Scientist: The surface this nanobody covers is a mostly helical face of a DUF4376 domain-containing protein from Rhizobiaceae, with hydrophobic side chains set among charged ones.

The target sequence is MDISKLVNSEDLFELNLAGPDTDELVGIRFMIRSAESDAVKRVVRQHSDKFLASRKKKLTASKVEAEYLDKAAASVASWDWGDHNWKGEKPECTFEKAREVLEEAAWIYDQVATASEDRANFTKSLAKGSAKP

The starting nanobody is QVQLVESGGGLVQAGGSLRLSCVVSGSVSSSVFMGWYRQAPGKQRELVAAILSDGRTAYVDSVKGRFTISKDNAKKTVYLQMNSLKPEDTADYFCNLVLPGRPLEWVWGQGTQVTVSS

A model of the two together, with the target as the first chain:
Amino acid sequence: MDISKLVNSEDLFELNLAGPDTDELVGIRFMIRSAESDAVKRVVRQHSDKFLASRKKKLTASKVEAEYLDKAAASVASWDWGDHNWKGEKPECTFEKAREVLEEAAWIYDQVATASEDRANFTKSLAKGSAKP
Amino acid sequence: QVQLVESGGGLVQAGGSLRLSCVVSGSVSSSVFMGWYRQAPGKQRELVAAILSDGRTAYVDSVKGRFTISKDNAKKTVYLQMNSLKPEDTADYFCNLVLPGRPLEWVWGQGTQVTVSS
Repeated sequence: MDISKLVNSEDLFELNLAGPDTDELVGIRFMIRSAESDAVKRVVRQHSDKFLASRKKKLTASKVEAEYLDKAAASVASWDWGDHNWKGEKPECTFEKAREVLEEAAWIYDQVATASEDRANFTKSLAKGSAKP
Repeated sequence: QVQLVESGGGLVQAGGSLRLSCVVSGSVSSSVFMGWYRQAPGKQRELVAAILSDGRTAYVDSVKGRFTISKDNAKKTVYLQMNSLKPEDTADYFCNLVLPGRPLEWVWGQGTQVTVSS
């Protein structure tokens, strides 16, 4: 194993959504970027720039909520709604539409944010090559 | 469940130094907002220093150049190094994390008292 390739923050993780408050999969699949990917880091940096430029350095709930929502939305690379719809259609996966879905569906938001932040989802398995038959 | 435990407060003479520690229990993303706040008697709790989601640090003007916030991810600990302490730094100091969720979860420690004597 080349240890320099153990973690790739640009790899996508396949998130198979569970329903609200259950382990049962609903047949919706999101492809998730790591929170350490360039696309997500860029969004986070924009929010941090705004905070650092502010005079009062006051942290409000709405500012943190907007940052965390934008961060989660940036982590959604693509999706497949399966047999389901969002508001009567299968929307294109844009930042704006992902943001809308995550803002309105906390049960989706929680799974997306958790998946993007879990470094293990973007770490290759350390397995010795088998030399034994 | 995330919990925060502060330590390192005490009585110190003006001009002295203290290092506060905040041990984090539970699993926390490295990109959450982290901060130290303080509250003097009869005053509102105010931000002192923060580690932003991108890892950069921010300070209120009254402590710039004297206080340093840092973290050690291996020890799950957030620090506040306080140098050149002044009597007006006397307060309860609280560690804070803001966890994602709808609504957001603001996690606070119980605080550690810092008293700076003349």

Colleague: The structures and the effects on binding are all computed, with nothing measured. Numbering runs sequentially along each chain, without an antibody scheme. Each step is compared with the working design, the best so far.

Scientist: What happens with Arg56→Asp in the binder's CDR2 and Trp106→Leu in CDR3?

Colleague: Predicted binding is far weaker. Arg56, though near target Arg45, forms a salt bridge with target Asp49, which aspartate cannot do. Trp106 rests on target Leu59 and Ala61, while leucine finds no lasting contact. Either loss could matter.

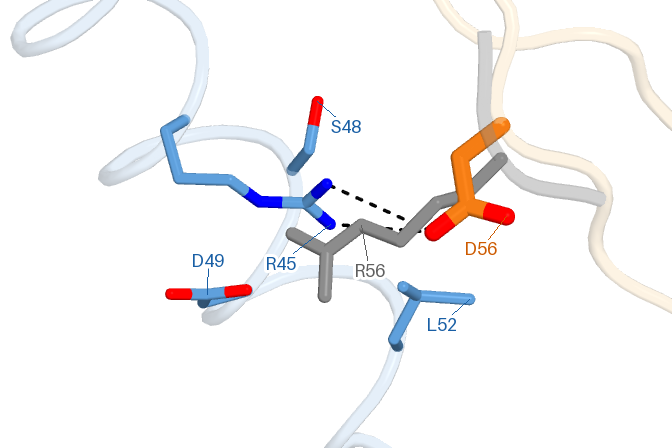
Arg56→Asp, with the old side chain gray, the new one orange, and target Arg45, Asp49 and Leu52 blue. Only one of the repeated predictions is pictured each time, with dashes for its possible hydrogen bonds; a bond that most other predictions lack is treated as absent in the text.

Scientist: And Arg56→Gln with Leu104→Met in CDR3?

Colleague: The ranking is about level, so neither is kept. Glutamine hydrogen-bonds to target Asp49, and methionine covers the same target residues as leucine: Ala61, Val64, Glu65 and Tyr68. A neutral partner for Asp49 may suffice.

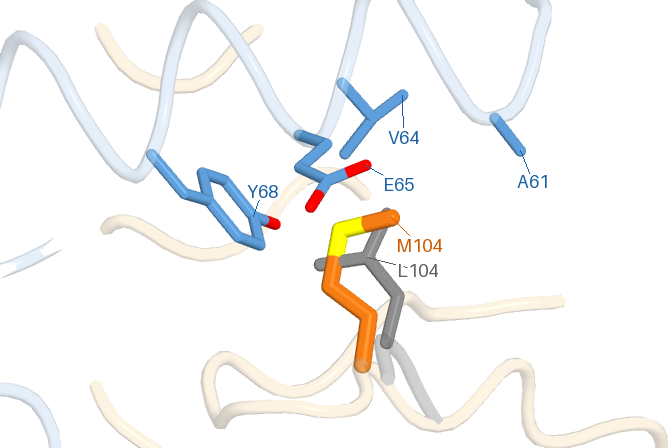
Leu104→Met beside target Ala61, Val64, Glu65 and Tyr68.

Scientist: What about Ser53→Asn and Ala58→Glu in CDR2?

Colleague: That ranks far worse. Ser53 hydrogen-bonds to target Glu67, and Ala58 sits against target Phe51 and Lys57. Larger side chains might crowd these sites, but the new complex is too uncertain to interpret.

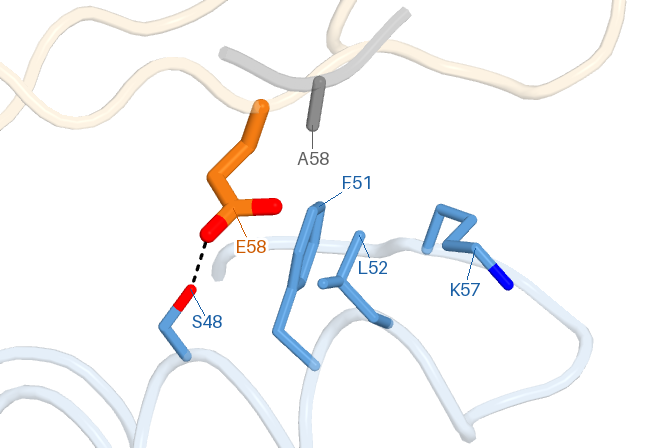
Ala58→Glu near target Phe51 and Lys57.

Scientist: How do Ser30→Gly in CDR1 and Val98→Leu in CDR3 fare?

Colleague: Predicted affinity is much lower. Binder position 30 hardly reaches the target either way. Leu98 touches target Val64 and Tyr68 but lacks valine's backbone hydrogen bond to the latter. Binder Ser29 and Ser31 also lose bonds to target Glu117 and Lys71, respectively, suggesting that CDR1 shifts.

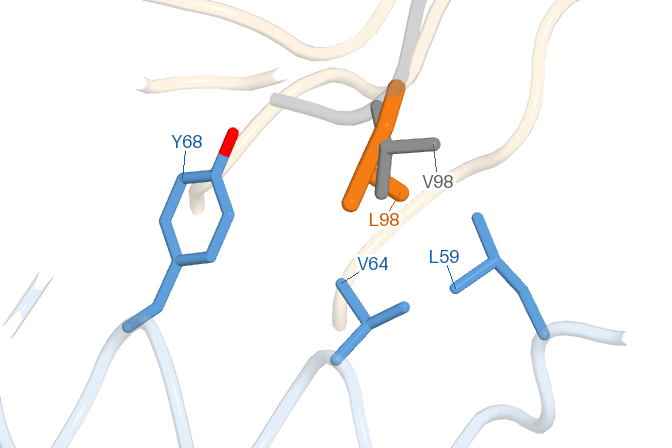
Val98→Leu with target Leu59, Val64 and Tyr68.

Scientist: Suppose we take Phe33→Trp in CDR1 and Arg102→Asn in CDR3?

Colleague: Predicted binding is essentially unchanged, and the working design stays. Tryptophan keeps phenylalanine's contacts and adds packing on target Val64, Glu67 and Tyr68. Asparagine gives up arginine's salt bridge to target Glu65 and its contact with Tyr109. Gain and loss may cancel.

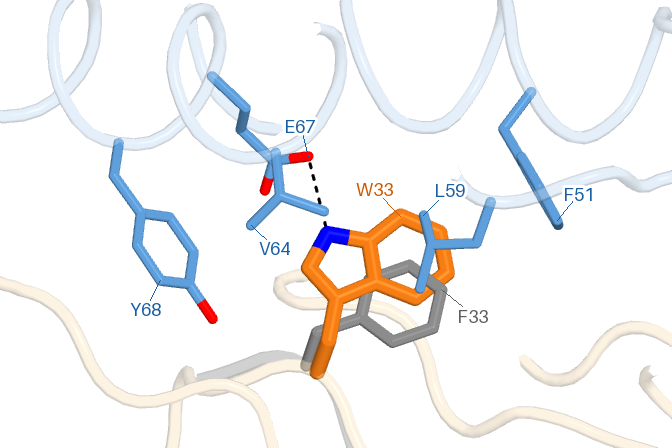
Phe33→Trp among target Phe51, Val64, Glu67 and Tyr68.

Scientist: And the binder's Leu52→Phe with Ser53→Asp, both in CDR2?

Colleague: The pair ranks much worse. Phenylalanine, like leucine, lies against target Ser48, Phe51 and Leu52. Aspartate loses serine's bond to target Glu67, plausibly through charge repulsion, and binder Ser31 loses its bonds to target Lys71 and Glu117.

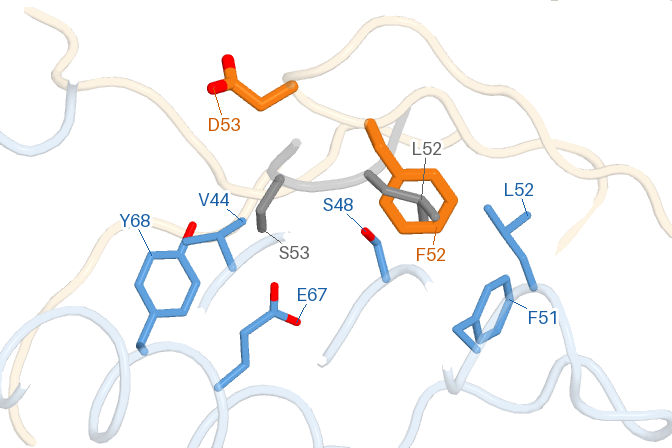
Leu52→Phe and Ser53→Asp near target Phe51 and Glu67.

Scientist: What comes of Ser29→Gly in CDR1 and Asp54→Phe in CDR2?

Colleague: Weaker predicted binding. Glycine lets go of target Glu117, and phenylalanine trades aspartate's hydrogen bond to target Ser48 for packing on Lys41 and Val44. That packing may be a poor substitute for the polar bond.

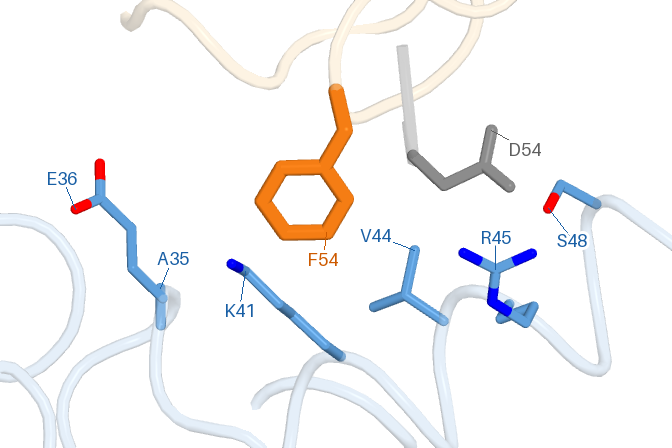
Asp54→Phe with target Lys41, Val44 and Ser48.

Scientist: How about Val98→Pro and Leu99→Asp in CDR3?

Colleague: This ranks worse. Proline preserves valine's contacts, and binder position 99 only grazes target Tyr68 before and after, so local contacts explain little. Farther away, binder Ser31 loses target Lys71, and binder Arg102 leaves target Ala106.

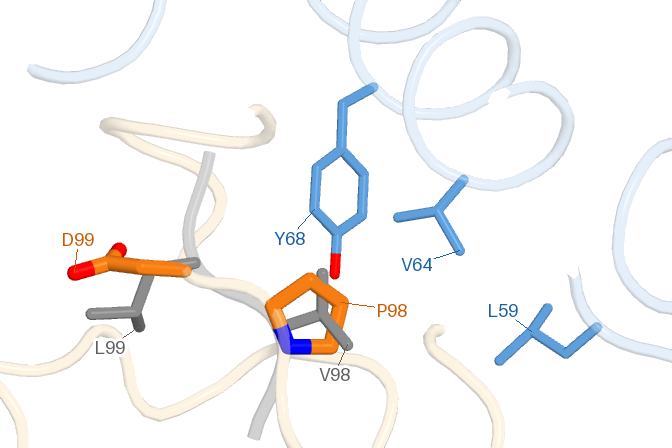
Val98→Pro and Leu99→Asp beside target Val64 and Tyr68.

Scientist: And Val32→Lys in CDR1 with Val98→Tyr?

Colleague: Predicted affinity is far lower. Lysine, like valine, only brushes target Tyr68. The new tyrosine reaches target Leu59, but binder positions 98 and 33 both lose their backbone bonds to Tyr68, and Ser31 again loses target Lys71. The ring may be too bulky here.

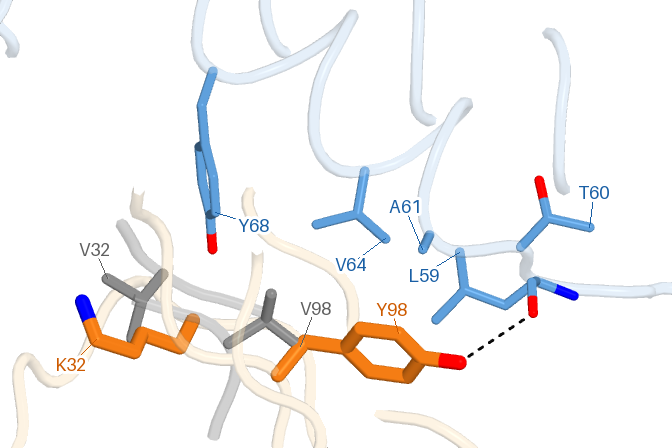
Val98→Tyr and Val32→Lys with target Leu59, Val64 and Tyr68.

Scientist: What do Asp54→Leu and Arg56→Thr do?

Colleague: They weaken predicted binding. Leucine meets target Lys41, Val44 and Arg45 instead of bonding to Ser48, and the short threonine makes no contact with target Asp49. This edge seems to prefer polar partners that can reach it.

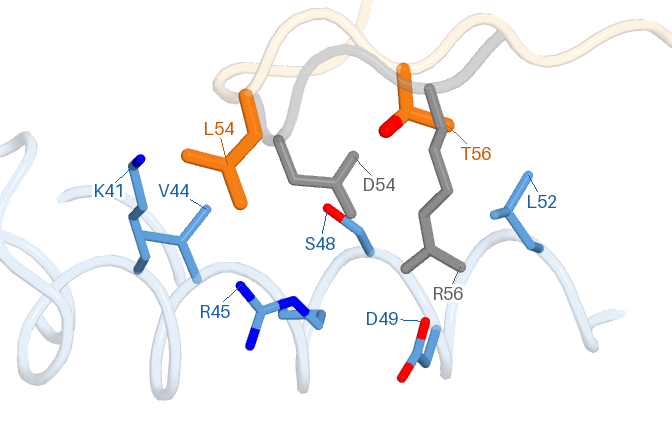
Asp54→Leu and Arg56→Thr near target Arg45, Ser48 and Asp49.

Scientist: What about Phe33→Leu with Val98→Ile?

Colleague: It ranks better and becomes the working design. Binder position 33 moves its packing from target Phe51 and Leu59 to Val64 and Tyr68, while isoleucine keeps valine's contact with Val64. Both backbone bonds to Tyr68 survive. The aliphatic pair may fit this helix more snugly, though neither replacement can be credited alone.

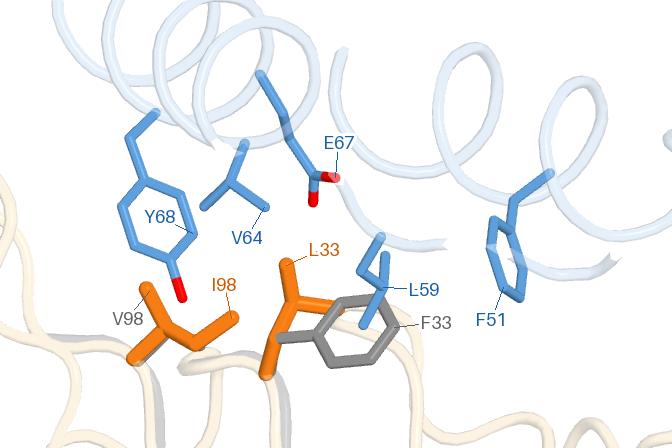
Phe33→Leu and Val98→Ile among target Phe51, Leu59, Val64 and Tyr68.

Scientist: From there, what of Val32→Leu and the binder's Leu52→Gly?

Colleague: Predicted affinity is lower. Leu32 gains packing on target Tyr68 and Glu117, but glycine has no side chain to cover target Ser48, Phe51 and Leu52. Binder Ser53 also loses its bond to target Glu67, so the missing leucine may have braced CDR2.

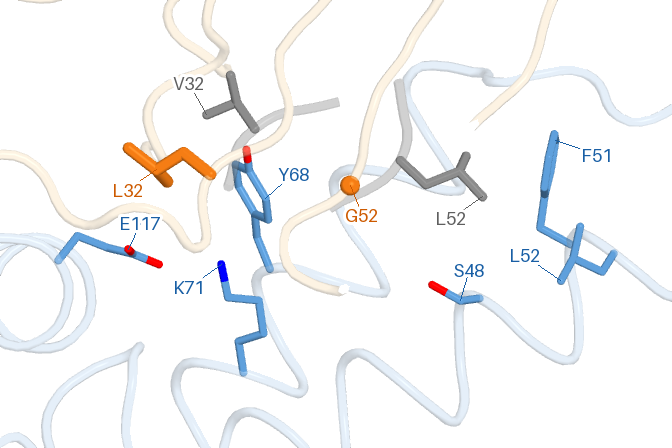
Val32→Leu and Leu52→Gly with target Phe51, Tyr68 and Glu117.

Scientist: And Ser29→Leu, plus Thr57→Ser in CDR2?

Colleague: The ranking hardly moves, and neither is carried forward. Leu29 touches target Glu117 without serine's hydrogen bond, which suggests that bond is dispensable. Binder position 57 just skims target Leu52 in both forms.

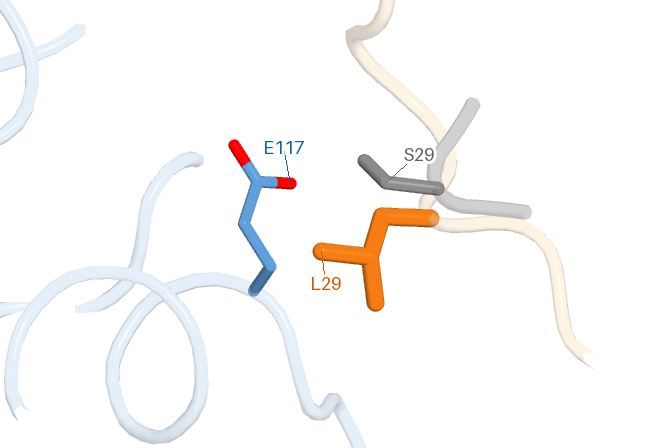
Ser29→Leu beside target Glu117.

Scientist: How do Leu33→Met and Leu104→Tyr compare?

Colleague: They rank worse. Methionine keeps leucine's contacts and adds target Glu67. Tyrosine reaches target Tyr109 but leaves Val64, and uncovering that hydrophobic residue may be the cost.

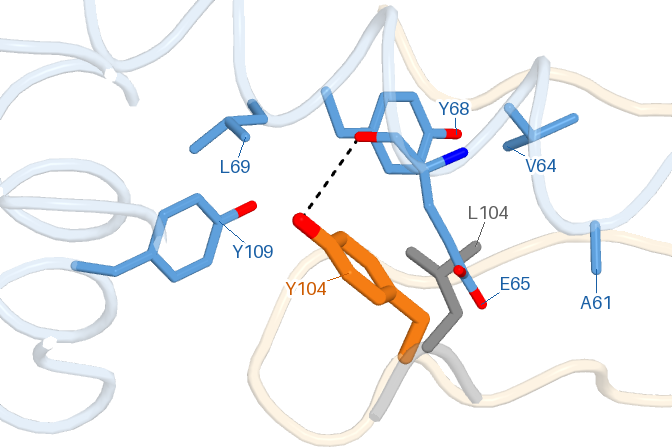
Leu104→Tyr near target Val64, Glu65, Tyr68 and Tyr109.

Scientist: What happens with Ser29→Phe and Leu104→Pro?

Colleague: Predicted binding is stronger, and both join the working design. Phenylalanine loses serine's bond and scarcely meets target Glu117. Proline keeps leucine's contacts with target Val64, Glu65 and Tyr68. Meanwhile, binder Ile98 gains packing on Tyr68, and binder Arg102 forms a salt bridge to Glu65 that the previous working design lacks. Proline's restricted backbone may steady CDR3, but this step doesn't isolate it.

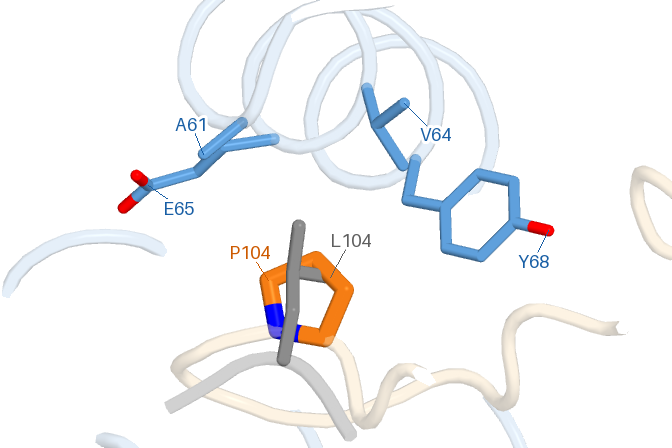
Leu104→Pro with target Val64, Glu65 and Tyr68.

Scientist: And Ile98→Leu with Pro104→Leu?

Colleague: Predicted affinity drops. Leu98 keeps the backbone bond to target Tyr68 but no longer packs against it. Leu104 adds contact with target Ala61 and a backbone bond to Glu65, yet binder Arg102 loses its salt bridge. Altered branching or a looser loop could be responsible.

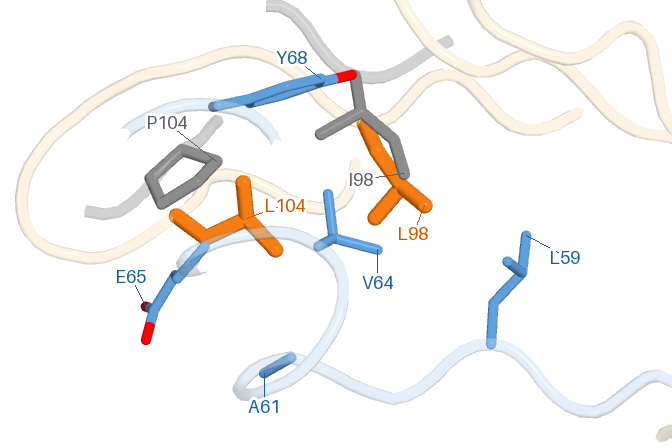
Pro104→Leu and Ile98→Leu beside target Ala61, Val64, Glu65 and Tyr68.

Scientist: Which design comes out best overall?

Colleague: The one carrying Ser29→Phe, Phe33→Leu, Val98→Ile and Leu104→Pro. It ranks far better than the start, and its interface is predicted with confidence.

Its sequence is QVQLVESGGGLVQAGGSLRLSCVVSGSVFSSVLMGWYRQAPGKQRELVAAILSDGRTAYVDSVKGRFTISKDNAKKTVYLQMNSLKPEDTADYFCNLILPGRPPEWVWGQGTQVTVSS

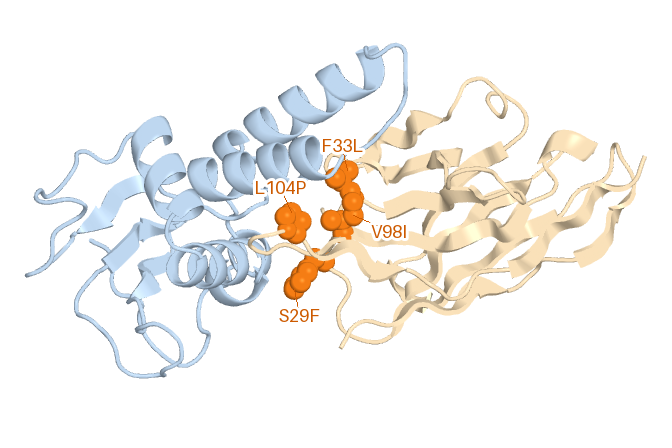
The final complex, with the target pale blue, the binder pale orange and the changed side chains as orange spheres.

Scientist: So what does this target want from a binder?

Colleague: The replacements come in pairs, so single-position preferences are inferences. The predictions favor compact hydrophobic side chains around target Val64 and Tyr68: leucine at binder position 33, beta-branched isoleucine at 98 and proline at 104, with the backbone bonds from 33 and 98 to Tyr68 intact. Binder Leu52, Ala58 and Trp106 cover the neighboring patch around target Phe51 and Leu59.

Around that core, they favor matched polar partners: binder Ser31 for target Lys71 and Glu117, Ser53 for target Glu67, Asp54 for target Ser48, a long hydrogen-bond donor at 56 for target Asp49, and probably Arg102 for target Glu65. Binder position 29 tolerates large hydrophobic residues.

On the binder, the predictions argue against leucine, proline or tyrosine at 98, tyrosine at 104, hydrophobic residues at 54, acids at 53, 56 or 58, and smaller side chains at 52 or 106.